The surface this binder covers is a patch of aromatic and aliphatic side chains on strands and loops, bordered by acidic residues and exposed backbone. It belongs to a small CPxCG-related zinc finger protein from Roseobacteraceae. All structures and outcomes here are computed, and none has been checked by experiment.

Target sequence: MNDIGVVQCDRHGQVQAAYLCQHLLAGLTDRSPRGVNWVTDENDAVNAWCDGCESYLLANGNEWNDRTEAHAQIKLVCRNCFDDFESFDTLKEAN

Starting minibinder, 90 residues: LSLKELLGPKRFELFKKLLKRKLAENGIAYMFDAVMELINNVTKAKSFDDVMDKIQEEQKTHPIFKKMSPIAQAFHRQLIRAAYNEVMAQ

Structure prediction before any mutation:
Amino acid sequence: MNDIGVVQCDRHGQVQAAYLCQHLLAGLTDRSPRGVNWVTDENDAVNAWCDGCESYLLANGNEWNDRTEAHAQIKLVCRNCFDDFESFDTLKEAN
Amino acid sequence: LSLKELLGPKRFELFKKLLKRKLAENGIAYMFDAVMELINNVTKAKSFDDVMDKIQEEQKTHPIFKKMSPIAQAFHRQLIRAAYNEVMAQ
């Protein structure tokens, strides 16, 4: 198993990586919706950021650069942890 | 200067141990050699911040890191900086 886009998760074992902004990780932890914007990269790793980071990107050239990366303070979880949060965030918005 | 030369041998060994620990804590222990390759490729830096700038440039062409998104590349740089900061707090 040599896939670069993989993380060893204590809960889920060996799963695709999900790189999140700090605000999404906090929302995952405290179960509060933050709005989710995400894409996958060439390694099938998820790259996700909250609506606040999306606004910050737009205000700062719509690029990941030193300023927007510092604001996001990227964290790493597994895809299954991300999917659990993403489903929760979506359901809370529907209410 | 390389990061080894900037830190000296004692602090560089501690840096490597802390970096390895931080990678393992994040479930990506297997990335240690690749991250050290980025670090060791930088040999003419003027400061730690210059090391980090040069690492960012190295990530664009490195066969492993070039396939990662900017966010994923930034995460690895954040771990390098975190390990450095912990060394300097010792």
């Amino acid at each position: 198993m040599n896939d670069i886009g993989v993380v060893q998760c204590d809960r889920h074992g060996q799963v695709q990586a999900a790189y999140l902004c700090q605000h999404l990780l906090a929302g995952l932890t405290d179960r509060s919706p933050r709005g989710v914007n995400w894409v996958t990269d060439e390694n099938d790793a998820v790259n996700a950021w909250c609506d606040g980071c999306e606004s910050y990107l737009l205000a700062n050239g719509n690029e990941w650069n030193d300023r927007t990366e510092a604001h996001a303070q990227i964290k790493l979880v597994c895809r299954n942890c991300f999917d659990d949060f993403e489903s929760f965030d979506t359901l809370k918005e529907a209410n | 200067l390389s990061l080894k030369e900037l830190l000296g041998p004692k602090r560089f060994e501690l840096f490597k141990k802390l970096l390895k620990r931080k990678l393992a804590e994040n479930g990506i222990a297997y990335m240690f050699d690749a991250v050290m390759e980025l670090i060791n490729n930088v040999t003419k830096a003027k400061s730690f911040d210059d090391v980090m700038d040069k690492i960012q440039e190295e990530q664009k062409t490195h066969p492993i890191f070039k396939k990662m998104s900017p966010i994923a590349q930034a995460f690895h740089r954040q771990l390098i900086r975190a390990a450095y900061n912990e060394v300097m707090a010792q």

At the start, the binder's fifth helix lays I71 and F75 against target Y19, I74 and their neighbours, while binder R77 pairs with target E69. Binder G27, I28 and Y30 meet the target's N-terminal stretch. Edits always refer to the binder, and each trial builds on the best design so far, the current lead.

Trial 1 makes Q56K+A72E and scores above the starting design. In helix 4, Q56 only grazes target D66, whereas lysine forms a salt bridge with it, a plausible source of the gain. E72 still rests on target Y19 and adds a hydrogen bond to target N43, though it brings a like charge near target D41. Both edits are carried forward.

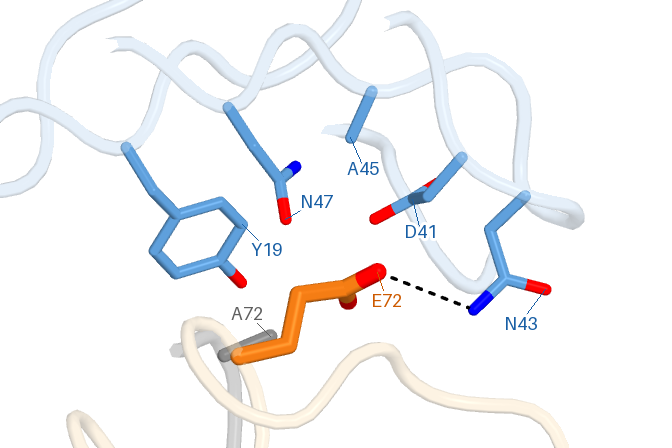
A72E beside target Y19, D41 and N43, with the old side chain gray, the new one orange and target residues blue. These views use one predicted model apiece and draw its polar contacts as dashes; some don't hold up in repeat predictions, and the text doesn't count them.

In trial 2, N26D+A74Y+R77E+Q78E ranks lower than the current lead. Reversing the charge at 77 removes the salt bridge to target E69, and residue 78 lets go of target Q73 and I74. Contacts at 26 and 74 change little. Extra negative charge probably suits this acidic border poorly.

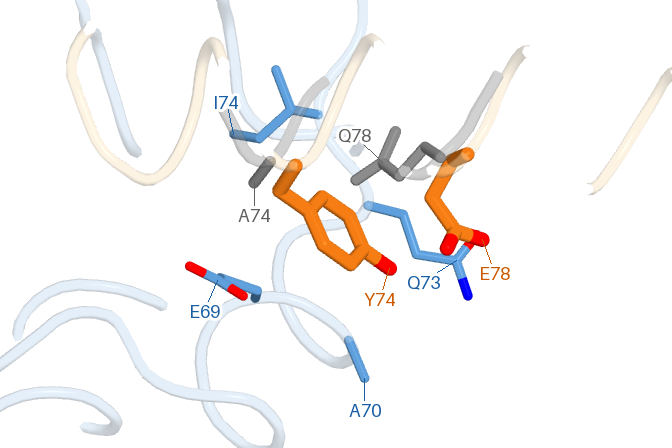
A74Y and Q78E with target E69, Q73 and I74.

Trial 3, I28V+K56Y+E72D+H76W, is predicted to be strongly deleterious. The shorter V28 keeps target L76 but loses target V7, and Y56 gives up the salt bridge. D72 and W76 hydrogen-bond to target N47 and Y19 respectively, yet binder I71 slips off that tyrosine. The new bonds apparently cannot repay these losses.

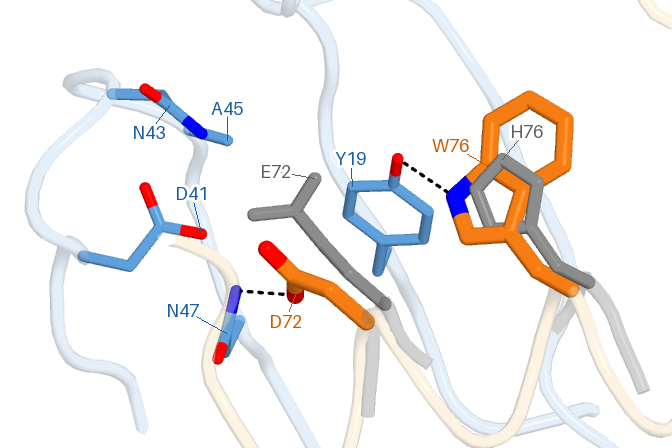
E72D and H76W near target Y19, D41 and N47.

With G27Q+Q78L, trial 4 is far less likely to bind, by the model. In the current lead, loop residue G27 pairs backbone to backbone with target Q8, and Q78 hydrogen-bonds to the backbone of target I74. The variant cannot be placed reliably, so either edit could be responsible.

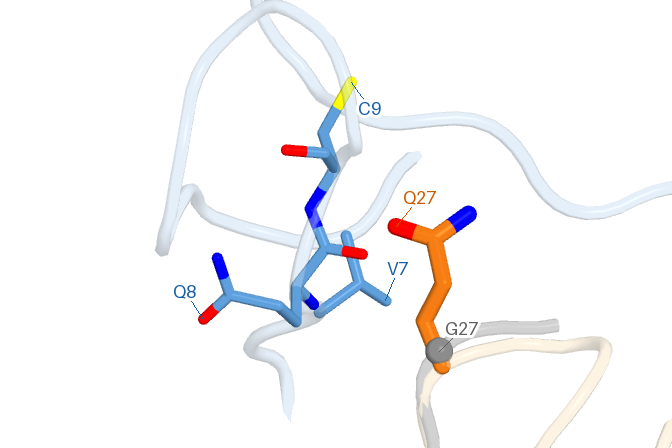
G27Q beside target V7, Q8 and C9.

Trial 5 tries G27D+K56R and scores far below the current lead, again without a dependable binding arrangement. Arginine preserves the positive charge facing target D66, so suspicion falls on position 27. Glycine allows close approaches and backbone angles that other residues resist, which the pairing with target Q8 may require.

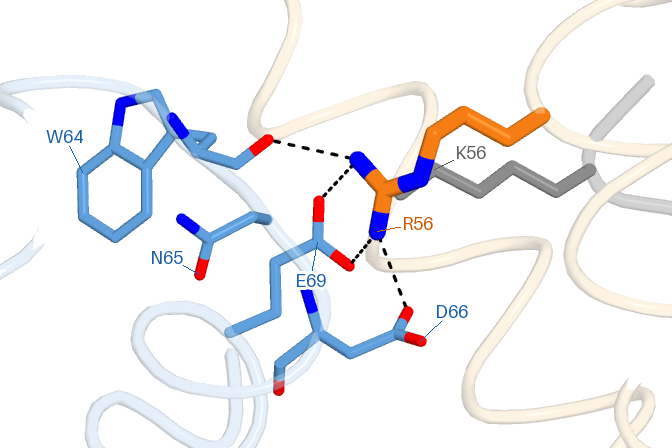
K56R with target W64, D66 and E69.

G27R+D53Q+S69T+E72M, in trial 6, is far inferior by the score. D53Q should relieve repulsion from target D66, while the edits at 69 and 72 alter hydrogen-bond partners of target N47 and N43. The complex is too uncertain to show new contacts. Loss of G27 is a recurring suspect, though it is not tested alone.

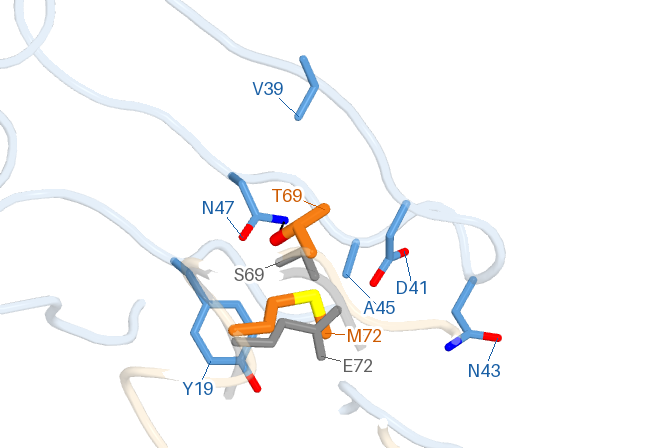
E72M and S69T among target Y19, D41, N43 and N47.

Trial 7 introduces Y30V+F75R and ranks far lower. Beforehand, Y30 lies on target I4 and V6, and F75 sits among target Y19, I74, K75 and L76; afterwards, no trustworthy placement emerges. Putting a charge into the largely nonpolar seat of F75 is a likely cost, although Y30V may contribute.

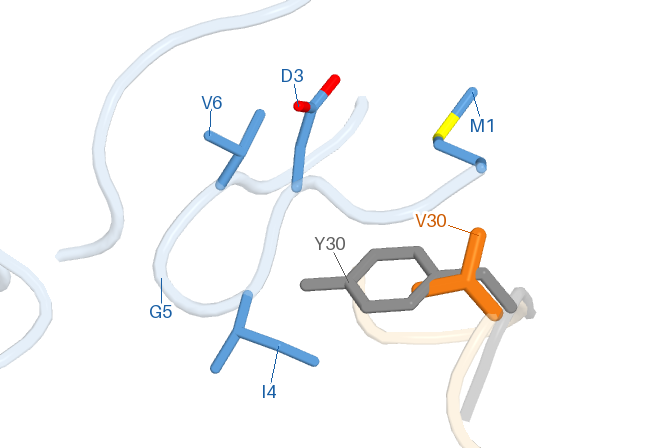
Y30V, laid onto the earlier design's pose, with target D3, I4 and V6.

For trial 8, Y30N+K46D+I71F+E72A is predicted to be beneficial. F71 keeps the isoleucine's partners, target Y19, N47, W49, W64 and I74, and also reaches target L20, C21 and A48, suggesting that a ring fills this pocket better. A72 removes the charge beside target D41. N30 gives up the tyrosine's packing and hydrogen bonds, and residue 46 makes no lasting contact. Elsewhere, binder K67 gains a backbone bond to target E42, and binder K56 trades its salt bridge for a bond to the backbone of target W64. This variant becomes the current lead.

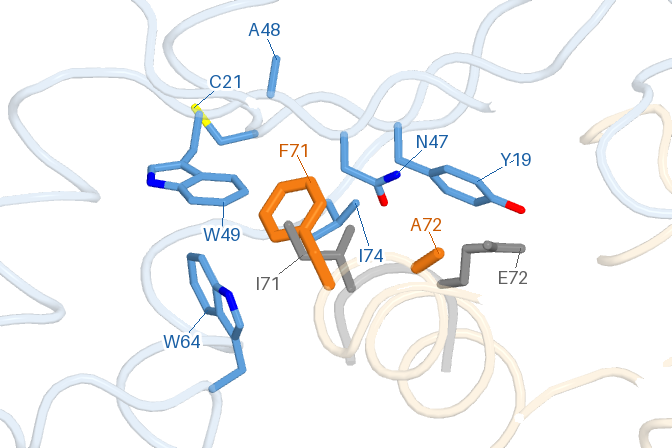
I71F and E72A with target Y19, C21, W49 and W64.

Trial 9, N26S+I64H, is predicted to be about neutral. Residue 26 only brushes target V7 and L76 in either form, and H64 keeps the loop's contact with target I4 while losing target M1. These peripheral positions seem to tolerate the swaps, but the current lead stays.

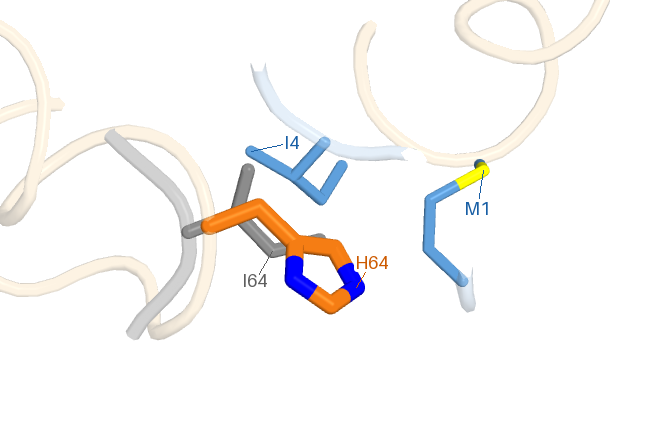
I64H beside target M1 and I4.

In trial 10, A72M+A74Y scores far below the current lead. M72 stays on target Y19 but loses the backbone hydrogen bond that A72 makes to target N47. Y74 extends its reach from target E69 to target Q73 and I74, and binder K56 gains salt bridges. However, binder F71 loses target L20, and binder K67 its bond to target E42. Bulk on this helix face may shift how the binder sits.

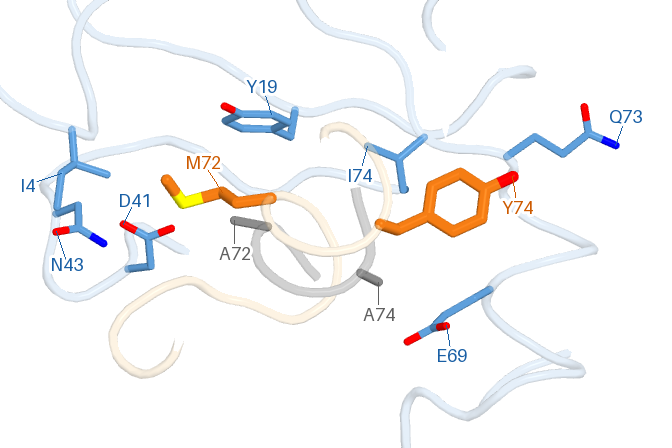
A72M and A74Y with target Y19, E69, Q73 and I74.

Trial 11 combines A34P+D49N+M52I+S69A and is superior by the score. Of these positions, only 69, in the loop before helix 5, steadily touches the target. Serine hydrogen-bonds to target N47, whereas alanine nestles against it and bonds through its backbone to target D41. Salt bridges also appear from binder K56 to target E63 and from binder R81 to target D66. The other edits might act indirectly, so credit is uncertain, and all are kept.

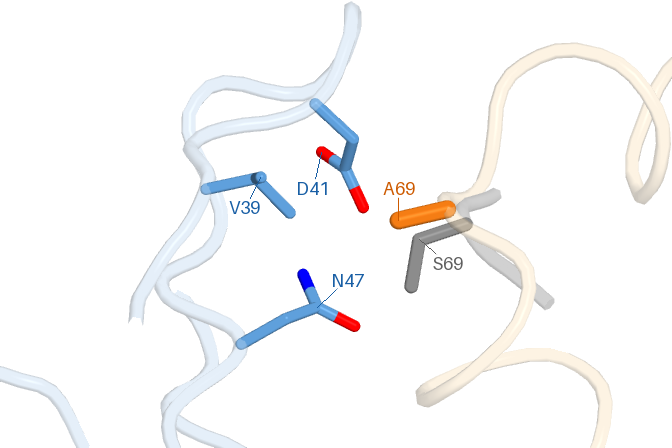
S69A near target V39, D41 and N47.

I52A+K66H+M68L+P70H makes trial 12 much less likely to bind, by the model. Where P70 just skims target W64, histidine leans on it and hydrogen-bonds to target E69 and N47. The other edited positions have little contact before or after. Yet the bonds from binder K56 and K67 to the target backbone disappear. Proline may help start helix 5, and shrinking I52 might loosen the binder's own fold.

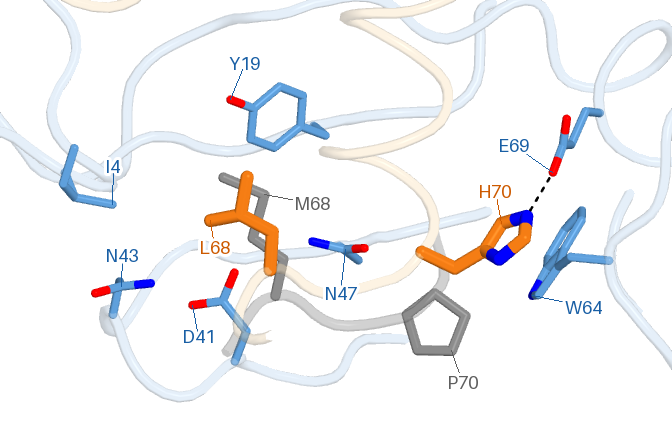
M68L and P70H among target D41, N47, W64 and E69.

Trial 13 makes K56S+K67E+F71H+Q78E and ranks much lower. S56 loses target E63 and W64, and E67 sets a like charge beside target E42. The smaller, more polar H71 forms hydrogen bonds in the pocket but no longer reaches target L20 or C21. E78 keeps the glutamine's contacts this time. Poorer charge matching and pocket filling plausibly act together.

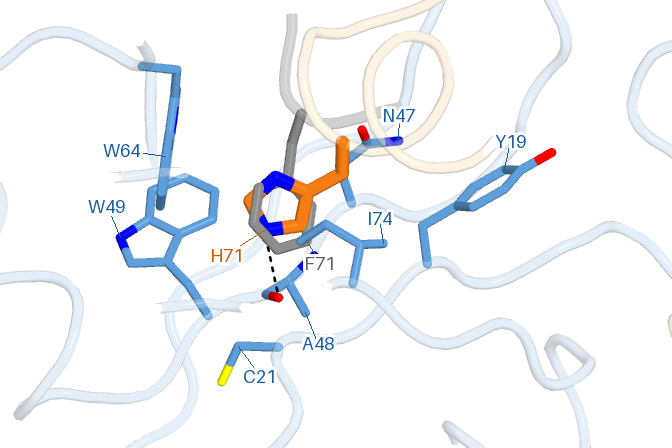
F71H with target Y19, C21, A48 and W49.

Trial 14, F71I+R77N, is inferior by the score. Returning to isoleucine forfeits target L20, C21 and A48, while the short, neutral N77 loses the salt bridge to target E69. This fits a preference for phenylalanine at 71 and arginine at 77, without separating their effects.

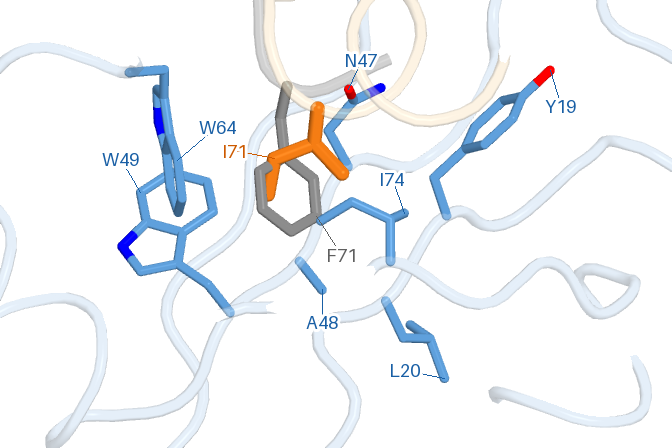
F71I among target L20, A48, W49 and W64.

In trial 15, R11K+K20E+N30Y+A69S is predicted to be deleterious. The restored Y30 lies against target N2, I4 and V6 and bonds to the nearby backbone, which N30 hardly engages. S69 regains its bond to target N47 but drops the one to target D41. Positions 11 and 20 lie outside the interface. The contacts do not clearly explain the decline.

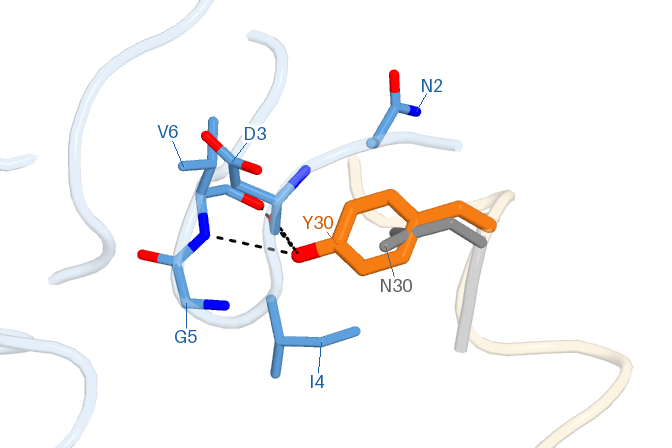
N30Y along target N2, I4 and V6.

Trial 16 tries I28N+I64A+A72M+A74F and scores far below the current lead. The first two edits remove the isoleucines that cover target V7, L76 and I4, and the others enlarge the alanines facing target Y19 and E69. With no credible docked arrangement, lost hydrophobic packing and crowding remain conjectures.

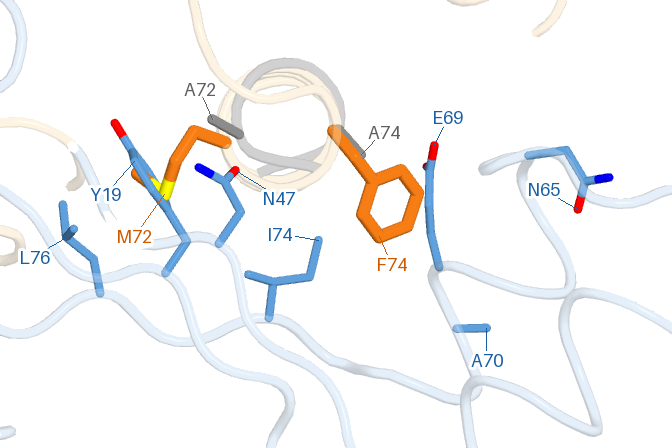
A72M and A74F, laid onto the earlier design's pose, with target Y19, N47 and E69.

With P70V+Q78L, trial 17 ranks far lower. V70 touches target W64 more fully than proline does. L78 still lies against target Q73 and I74 but lacks the amide to bond with the latter's backbone, and binder K56 loses its salt bridge to target E63. The missing polar contacts, the lost proline, or both may be responsible.

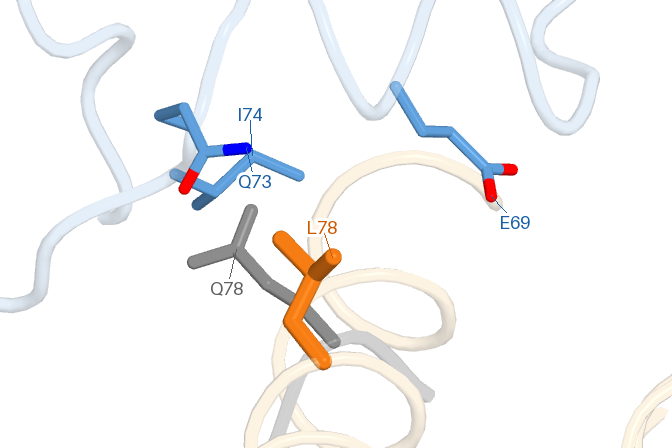
Q78L beside target E69, Q73 and I74.

The best design overall comes from trial 11. It carries Y30N+A34P+K46D+D49N+M52I+Q56K+S69A+I71F, ranks far higher than the start, and has a confidently predicted interface.

Final sequence: LSLKELLGPKRFELFKKLLKRKLAENGIANMFDPVMELINNVTKADSFNDVIDKIKEEQKTHPIFKKMAPFAQAFHRQLIRAAYNEVMAQ

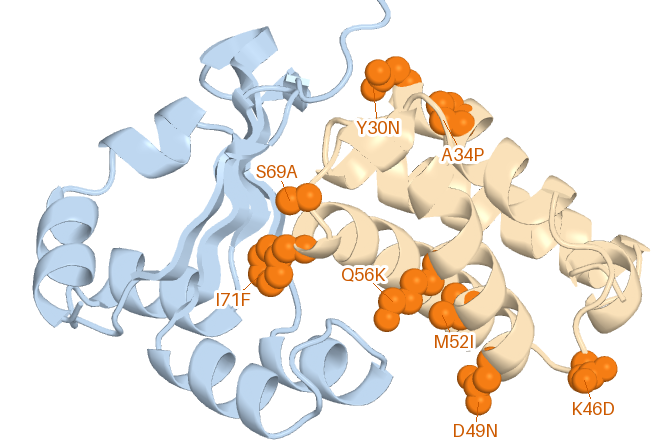
The whole final complex, with the target pale blue, the binder pale orange and side chains that differ from the start as orange spheres.

The predictions favor a binder with a hydrophobic centre on helix 5: phenylalanine at 71 in the pocket around target Y19, W49 and W64, and F75 alongside it. Around these they favor alanine at binder positions 69, 72 and 74, proline at 70, and glutamine at 78 to bond with the target backbone. Positive side chains at binder positions 56, 77 and 81 complement target E63, E69 and D66. In the binder's loops, G27 and K67 pair with the target backbone, while I28 covers target V7 and L76.

Because edits always come in groups, each preference is an inference. On that footing, the changes to avoid are replacing binder G27 or P70, making 71 or 75 polar, putting large rings at 74, and adding acidic side chains at 67, 77 or 78, near the target's already negative border.